# A helical minibinder against YedF

The binder covered a patch of the bacterial sulfurtransferase-like selenium metabolism protein YedF where helices and loops brought hydrophobic side chains together with charged ones. It had 89 residues and met this surface mainly through its first two helices.

Target sequence: MNFLYLNSDKMGEGNAQLGRQLLLAFLEKLADSDVPVDVVGCLNSSIFLTTTPDSPALASLRKLEARGARIVTCGICINYFHRRELLQIGEIGSMDRTVQYMTTADRVIRPC

Starting binder: GWYEIELEARERLEELEAYARRHGAERVYSRLLDRYNKRALRVMKRTYRRARRAGRSRPTPEAYERARRELMGGIDELRRELRAAVAAA

The predicted pose of the binder on its target:
Amino acid sequence: MNFLYLNSDKMGEGNAQLGRQLLLAFLEKLADSDVPVDVVGCLNSSIFLTTTPDSPALASLRKLEARGARIVTCGICINYFHRRELLQIGEIGSMDRTVQYMTTADRVIRPC
Amino acid sequence: GWYEIELEARERLEELEAYARRHGAERVYSRLLDRYNKRALRVMKRTYRRARRAGRSRPTPEAYERARRELMGGIDELRRELRAAVAAA
């Protein structure tokens, strides 16, 4: 099982605008590749990618979902930001599931 | 689109959160943020509902700009109330 773990909407520390562009580019390249991804977990600021209408990440995430990936957004984070009714793709997850994914995956892909 | 509006809002809100933390006003900030978020959700829902009723799949540029102004105005109100609470402490 390959787990794509997104704990931020930025790739790398430093310039925030560049970091957001880098993460979007990473997701696009990954979605267009043959690399298997079984679960995508979104925590903290990455939940804005799954809970914002017209999010620039949606096309890439939809490609991953179409290839069999489950898109999972942190429930704690959704509640903190009051975004439960805004989920654009996938399902709401839990920290227990995130721990299980991170501890049992064959590969954890974490660009951020 | 809505994503850019939210990026602008997050940047300003993060600055206010840092201000609140420096002055020990995190509880006040949290209360004001909750109120702002509820308003922001209402503005978002209304904006997309109006687009749908007009037969569009998304808001016009003019509708996005109106929504952006409402959200930034809400942040300005939050800023004023937070600063007033810090000054009164």
């Amino acid at each position: 099982m390959n787990f794509l773990y997104l704990n931020s909407d930025k790739m790398g520390e430093g310039n925030a605008q560049l970091g957001r562009q880098l993460l979007l580019a990473f997701l696009e390249k990954l979605a267009d590749s043959d690399v298997p991804v079984d679960v995508v977990g979104c925590l903290n600021s990455s939940i804005f990618l799954t809970t914002t209408p017209d999010s620039p990440a949606l096309a890439s995430l939809r490609k991953l979902e179409a290839r069999g990936a489950r898109i999972v957004t942190c429930g704690i984070c959704i509640n903190y930001f009051h975004r439960r009714e805004l989920l654009q793709i996938g399902e709401i997850g839990s920290m227990d599931r995130t721990v299980q994914y991170m501890t049992t995956a064959d590969r954890v892909i974490r660009p951020c | 689109g809505w994503y850019e509006i939210e990026l602008e809002a997050r940047e300003r809100l993060e600055e206010l959160e840092a201000y609140a933390r420096r002055h020990g006003a995190e509880r006040v900030y949290s209360r004001l943020l909750d109120r702002y978020n509820k308003r922001a959700l209402r503005v978002m829902k209304r904006t997309y509902r109006r687009a749908r009723r007009a037969g569009r799949s998304r808001p016009t540029p003019e509708a996005y700009e109106r929504a952006r102004r409402e959200l930034m105005g809400g942040i300005d109100e939050l800023r004023r109330e937070l600063r007033a609470a810090v000054a009164a402490a």

All structures and binding outcomes here were computed predictions, not measurements. Each trial placed mutations in the parent sequence, the best binder up to that point, and only an improved variant replaced it.

## Around the target's T52–P56 loop

Trial 1 combined W to M at position 2 with Y to W at position 48. Predicted affinity was higher, and both were kept. In helix 1, W2 had only grazed the target, whereas M2 packed against target T52 and made a backbone hydrogen bond to D54. In helix 2, either ring at position 48 rested on target P53.

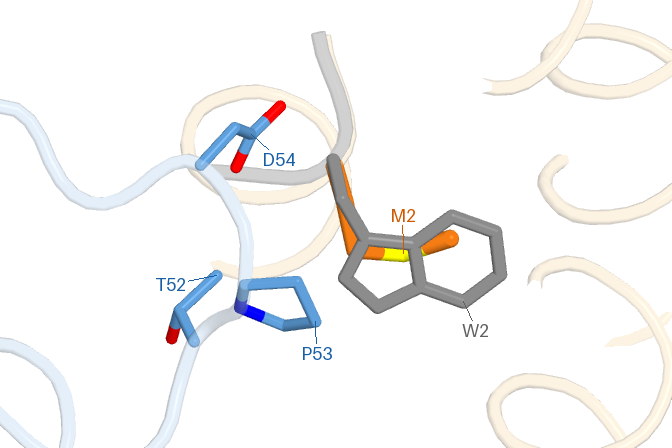
W to M at position 2 (old side chain gray, new orange), with target T52, P53 and D54 in blue. These views use one predicted model apiece and draw its polar contacts as dashes; the text counts only contacts that most of the models share.

Introduced together in trial 2, Y to L at position 3 and E to D at position 6 greatly weakened predicted binding. Y3 had touched target F48, L49, T52 and P56, with a backbone hydrogen bond to D54, while leucine reached only F48 and P56. D6 kept the salt bridge to target R83, but either mutation could have been responsible.

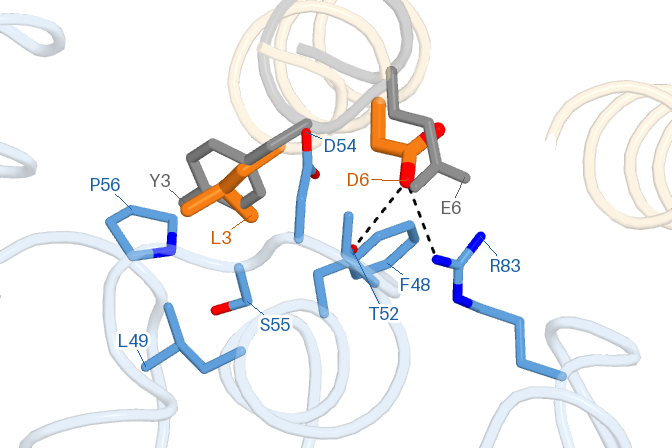
Y to L at position 3 and E to D at position 6, with target F48, P56 and R83.

In trial 3, introducing S to D at position 30 and M to T at position 44 raised predicted binding, and both entered the parent sequence. D30 brushed target Y80, and T44 packed against target P53 as well as L86. Binder E11 also gained a salt bridge to target R20, so the improvement had several possible sources.

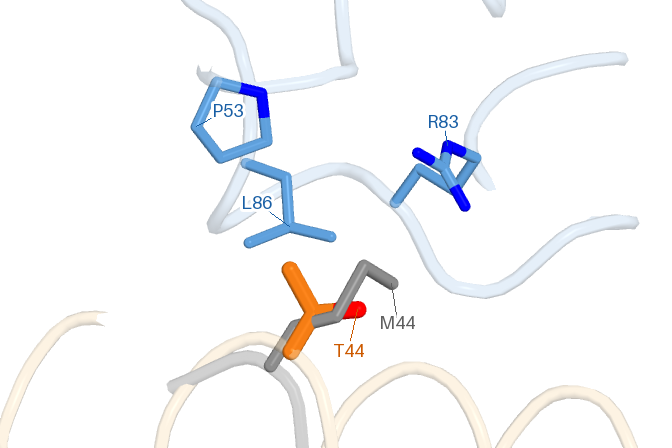
M to T at position 44, with target P53, R83 and L86.

Trial 4 assessed Y to Q at position 3 with E to R at position 11, and modelled binding was weaker. Q3 retained only target P56, and R11 lost the bridge to target R20. Removing a ring and reversing a complementary charge were both plausible costs.

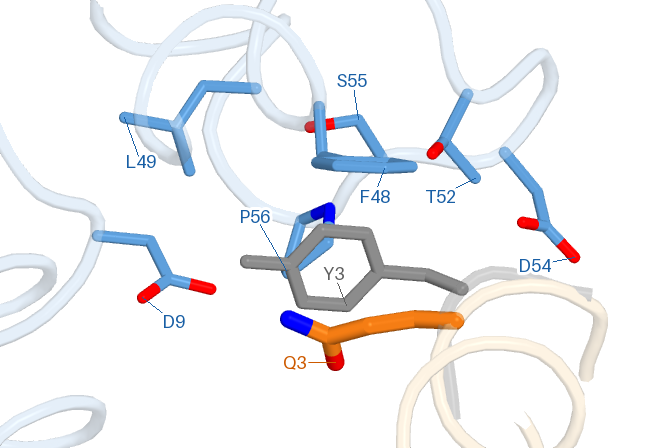
Y to Q at position 3, with target F48, L49 and P56.

With M to W at position 2 and Y to W at position 3, trial 5 showed about the same predicted affinity, so the parent sequence stood. W2 traded target T52 for P53. W3 reproduced all the tyrosine's contacts, suggesting that another aromatic ring could cover this largely nonpolar patch.

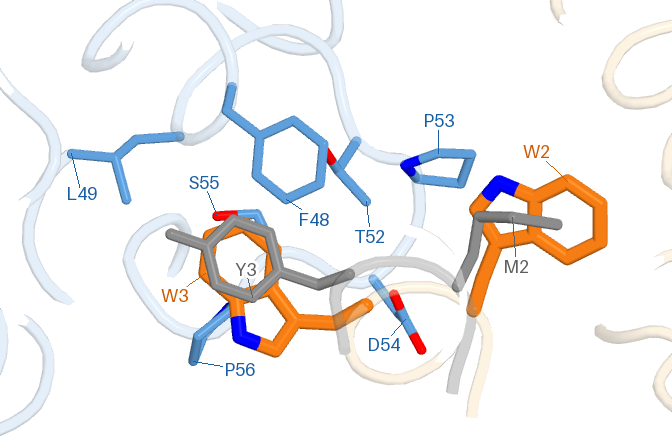
M to W at position 2 and Y to W at position 3, with target F48, T52 and P53.

## Target R20 and the surface toward H82

Introduced alone in trial 6, E to D at position 11 improved predicted affinity and was carried forward. The shorter acid kept the salt bridge to target R20. Binder L7 gained packing on target D9 and F48, and binder R10 on target F81, while the links from binder E6 to target T52 and binder R10 to target D9 disappeared. Helix 1 may have settled differently against the surface.

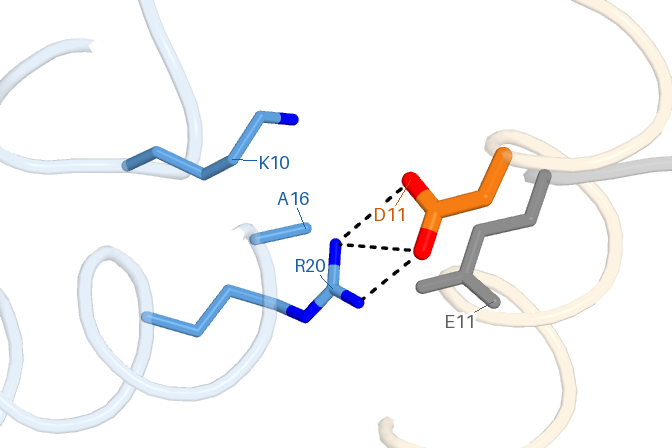
E to D at position 11, with target K10, A16 and R20.

Introducing L to S at position 7 in trial 7 left predicted binding essentially intact and was not adopted. Serine gave up target D9 and F48 but stayed against R20, adding a backbone hydrogen bond there. Binder R10 regained its bridge to target D9, so polar contacts may have offset the lost packing.

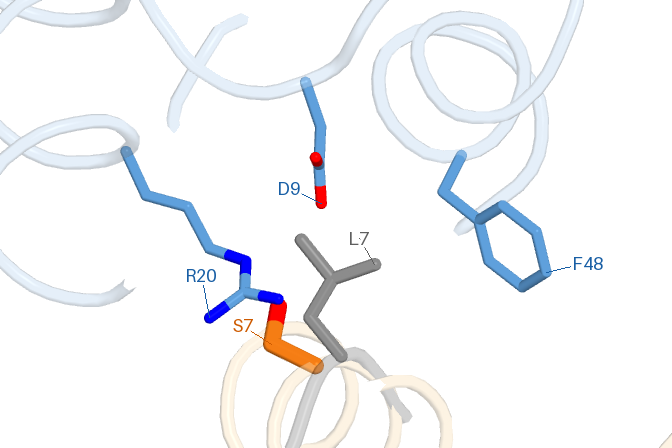
L to S at position 7, with target D9, R20 and F48.

Trial 8 examined M to F at position 2 with K to R at position 38, and computed binding was far weaker. F2 lost methionine's packing on target T52, while R38 lay against target H82 as lysine had. Binder L7 and R10 also lost packing. A rigid ring may have fitted less well than flexible methionine, although neither mutation was tested alone.

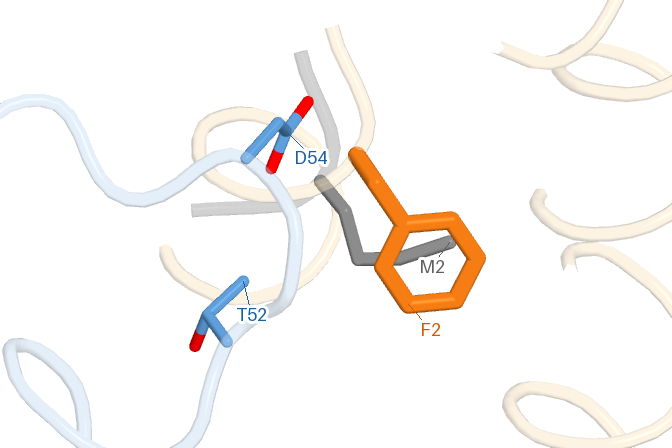
M to F at position 2, with target T52 and D54.

For trial 9, D to Y at position 11 and L to N at position 41, predicted affinity was lower. Y11 replaced the salt bridge to target R20 with a hydrogen bond and packing. N41 stayed on target L86 and added hydrogen bonds to R83 and the backbone of F81 and H82. Such bonds need not help, since polar groups must shed water to form them.

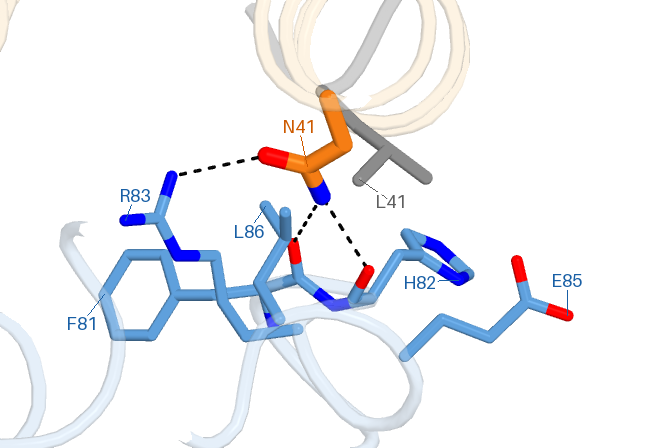
L to N at position 41, with target F81, H82, R83 and L86.

Introduced by itself in trial 10, E to D at position 6 severely compromised predicted affinity. Aspartate still touched target F48 and bridged to R83, and even added a hydrogen bond to T52. Binder R10 now lay near the like charges of target K10 and R20, a possible penalty, but the contacts did not clearly explain so large a loss.

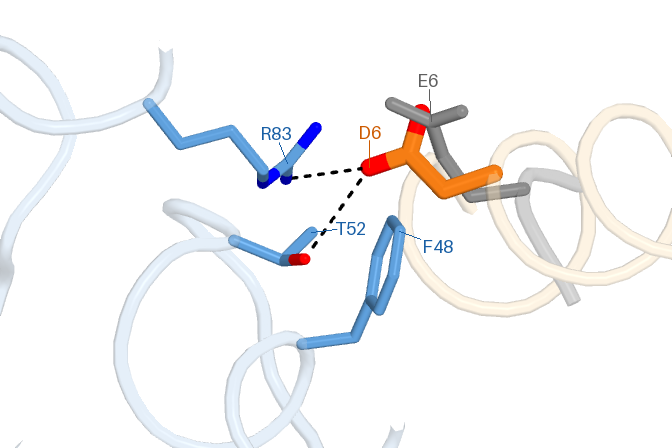
E to D at position 6, with target F48, T52 and R83.

In trial 11, introducing K to F at position 38 left modelled binding about level, and lysine stayed. Both side chains packed against target H82, suggesting that this contact did not need a positive charge.

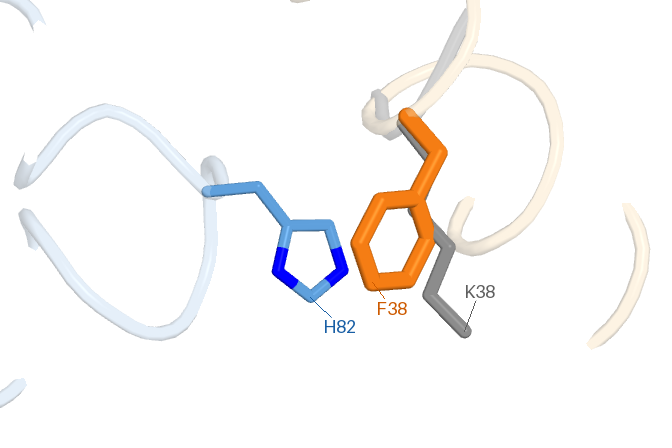
K to F at position 38, with target H82.

## Along the binder's first helix

Trial 12 tested L to F at position 7 with D to L at position 30, and predicted binding was weaker. F7 met the same target residues as leucine, D9, R20 and F48, and position 30 still only skimmed target Y80. The contacts left the decline unexplained.

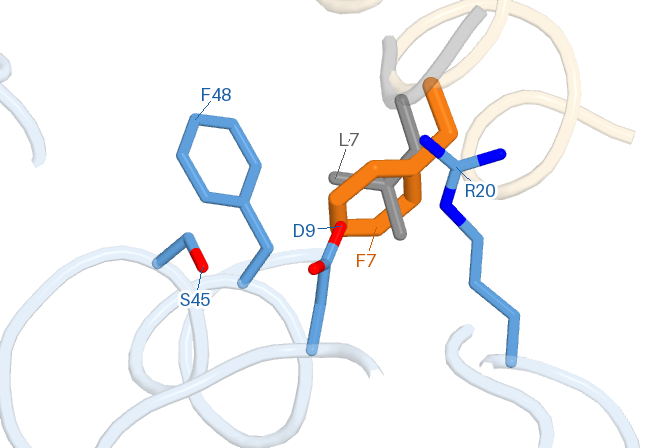
L to F at position 7, with target D9, R20 and F48.

After E to K at position 8 in trial 13, computed affinity seemed unchanged, and the parent sequence was retained. Neither residue made a lasting target contact, which probably explained why the charge reversal was tolerated.

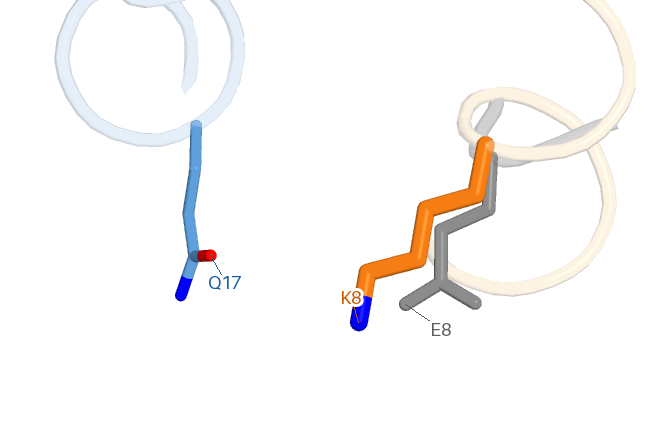
E to K at position 8, with target Q17.

Introduced in trial 14, G to L at position 1 and E to I at position 6 reduced predicted affinity. L1 packed on target D54 and P56, where glycine had hardly made contact. I6 kept target F48 but could not pair with R83, and binder N37 lost its hydrogen bond to the target Y80 backbone. The added packing apparently did not compensate.

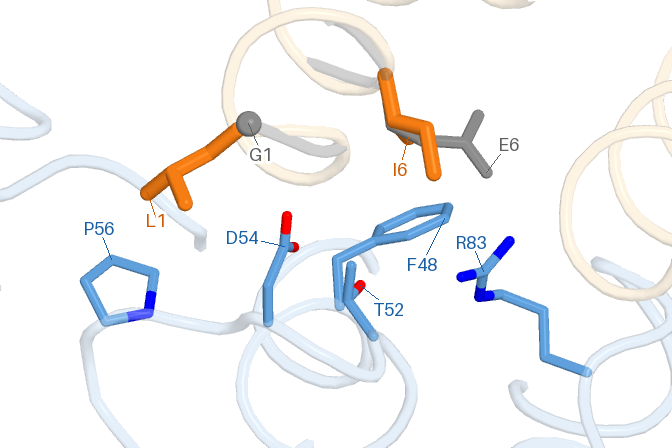
G to L at position 1 and E to I at position 6, with target F48, D54, P56 and R83.

Introducing Y to R at position 3 and E to S at position 8 in trial 15 sharply lowered predicted binding. Of the tyrosine's target partners, R3 kept only P56. Because position 8 remained out of contact and had tolerated lysine, the missing ring was the likelier cause.

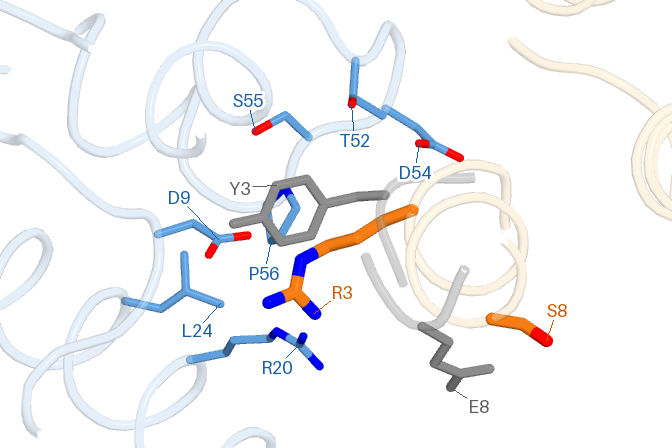
Y to R at position 3 and E to S at position 8, with target R20, T52 and P56.

Trial 16 assessed M to K at position 2 with Y to Q at position 3, and predicted binding was far weaker. The binder could not be placed reliably, so no contacts could be read. Making both neighbors polar may have removed a hydrophobic anchor.

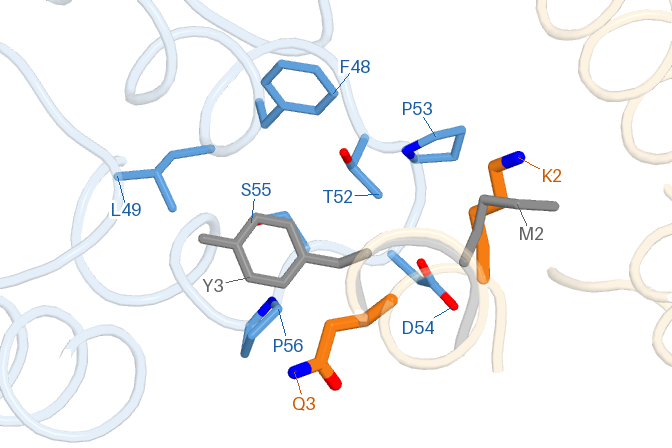
M to K at position 2 and Y to Q at position 3, with target F48, T52 and P56.

## Across both contact helices

With R to Y at position 10 and L to Y at position 41, trial 17 had lower predicted affinity. Y10 kept target F81 but exchanged F48 for S45. Y41 reached target H82 and E85 besides L86, while binder N37 lost its packing on target H82. The larger side chain at position 41 may have crowded that neighbor.

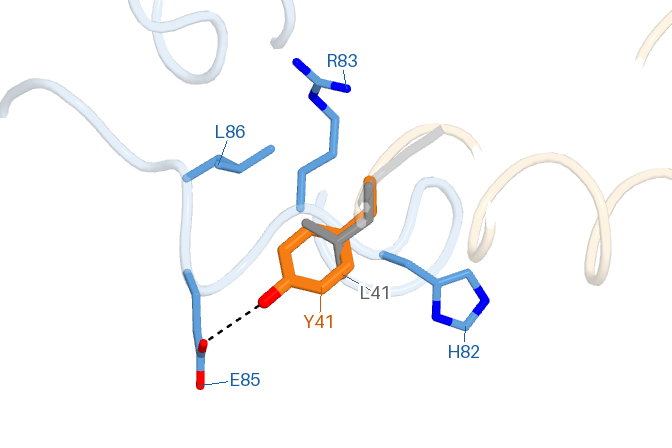
L to Y at position 41, with target H82, E85 and L86.

Introduced in trial 18, E to L at position 8 and D to E at position 11 diminished predicted affinity. L8 stayed clear of the target and E11 still bridged to target R20, but the packing that binder L7 and R10 had gained in trial 6 vanished. This supported a preference for the shorter acid.

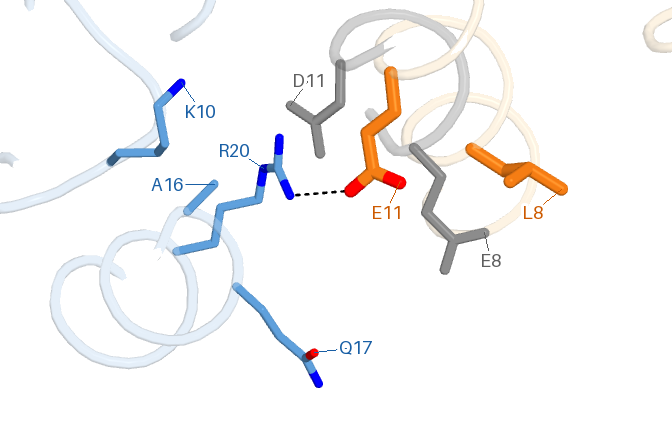
E to L at position 8 and D to E at position 11, with target Q17 and R20.

In trial 19, introducing E to H at position 8 and W to R at position 48 greatly lowered predicted binding. H8 only grazed target R20. R48 kept target P53 but lost D54, and binder M2 and Y3 lost target T52 and S55, respectively. The broad indole ring may have steadied contacts along this whole loop.

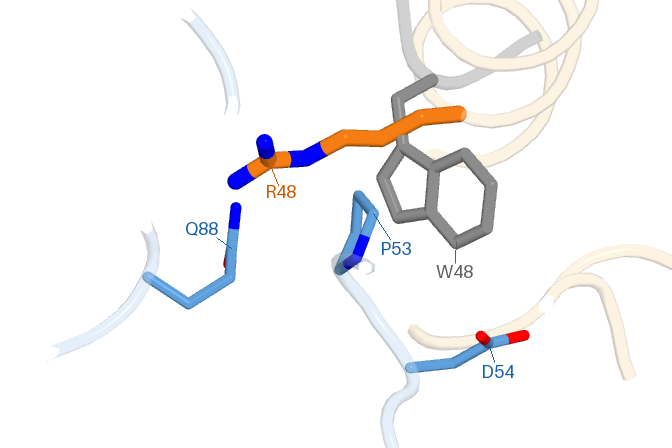
W to R at position 48, with target P53, D54 and Q88.

## The whole interface

The best design came from trial 6 and was predicted to bind far better than the start. Its new residues were M2, D11, D30, T44 and W48, and its interface was modelled with confidence.

Final binder: GMYEIELEARDRLEELEAYARRHGAERVYDRLLDRYNKRALRVTKRTWRRARRAGRSRPTPEAYERARRELMGGIDELRRELRAAVAAA

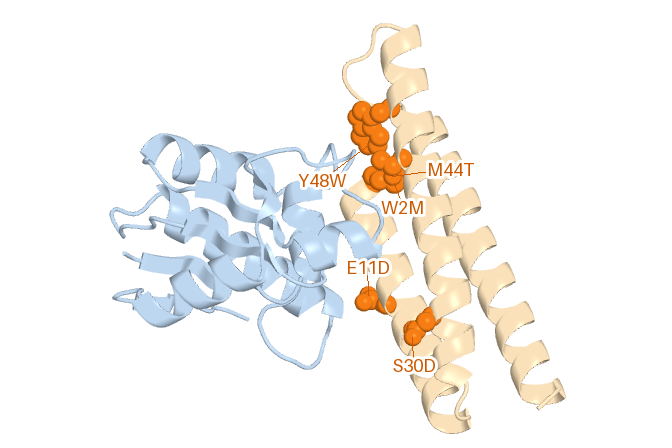
The final complex, with the target pale blue, the binder pale orange and side chains changed from the start as orange spheres.

The predictions favored a binder that held the target's T52–P56 loop with methionine at position 2, an aromatic ring at position 3 and tryptophan at position 48. They also favored acids of particular lengths: glutamate at position 6 for target R83, and aspartate at position 11 for target R20. Along helix 2, the best binder set L41 and T44 against target L86, while its unvaried D34, N37 and K45 made polar contacts with target H82, Y80 and E85, respectively.

Serine at position 7, lysine at position 8 and phenylalanine at position 38 were each tolerated. The clearest change to avoid was shortening the acid at position 6. Paired mutations also argued, less directly, against a nonaromatic residue at position 3, arginine at position 48 and loss of the negative charge at position 11.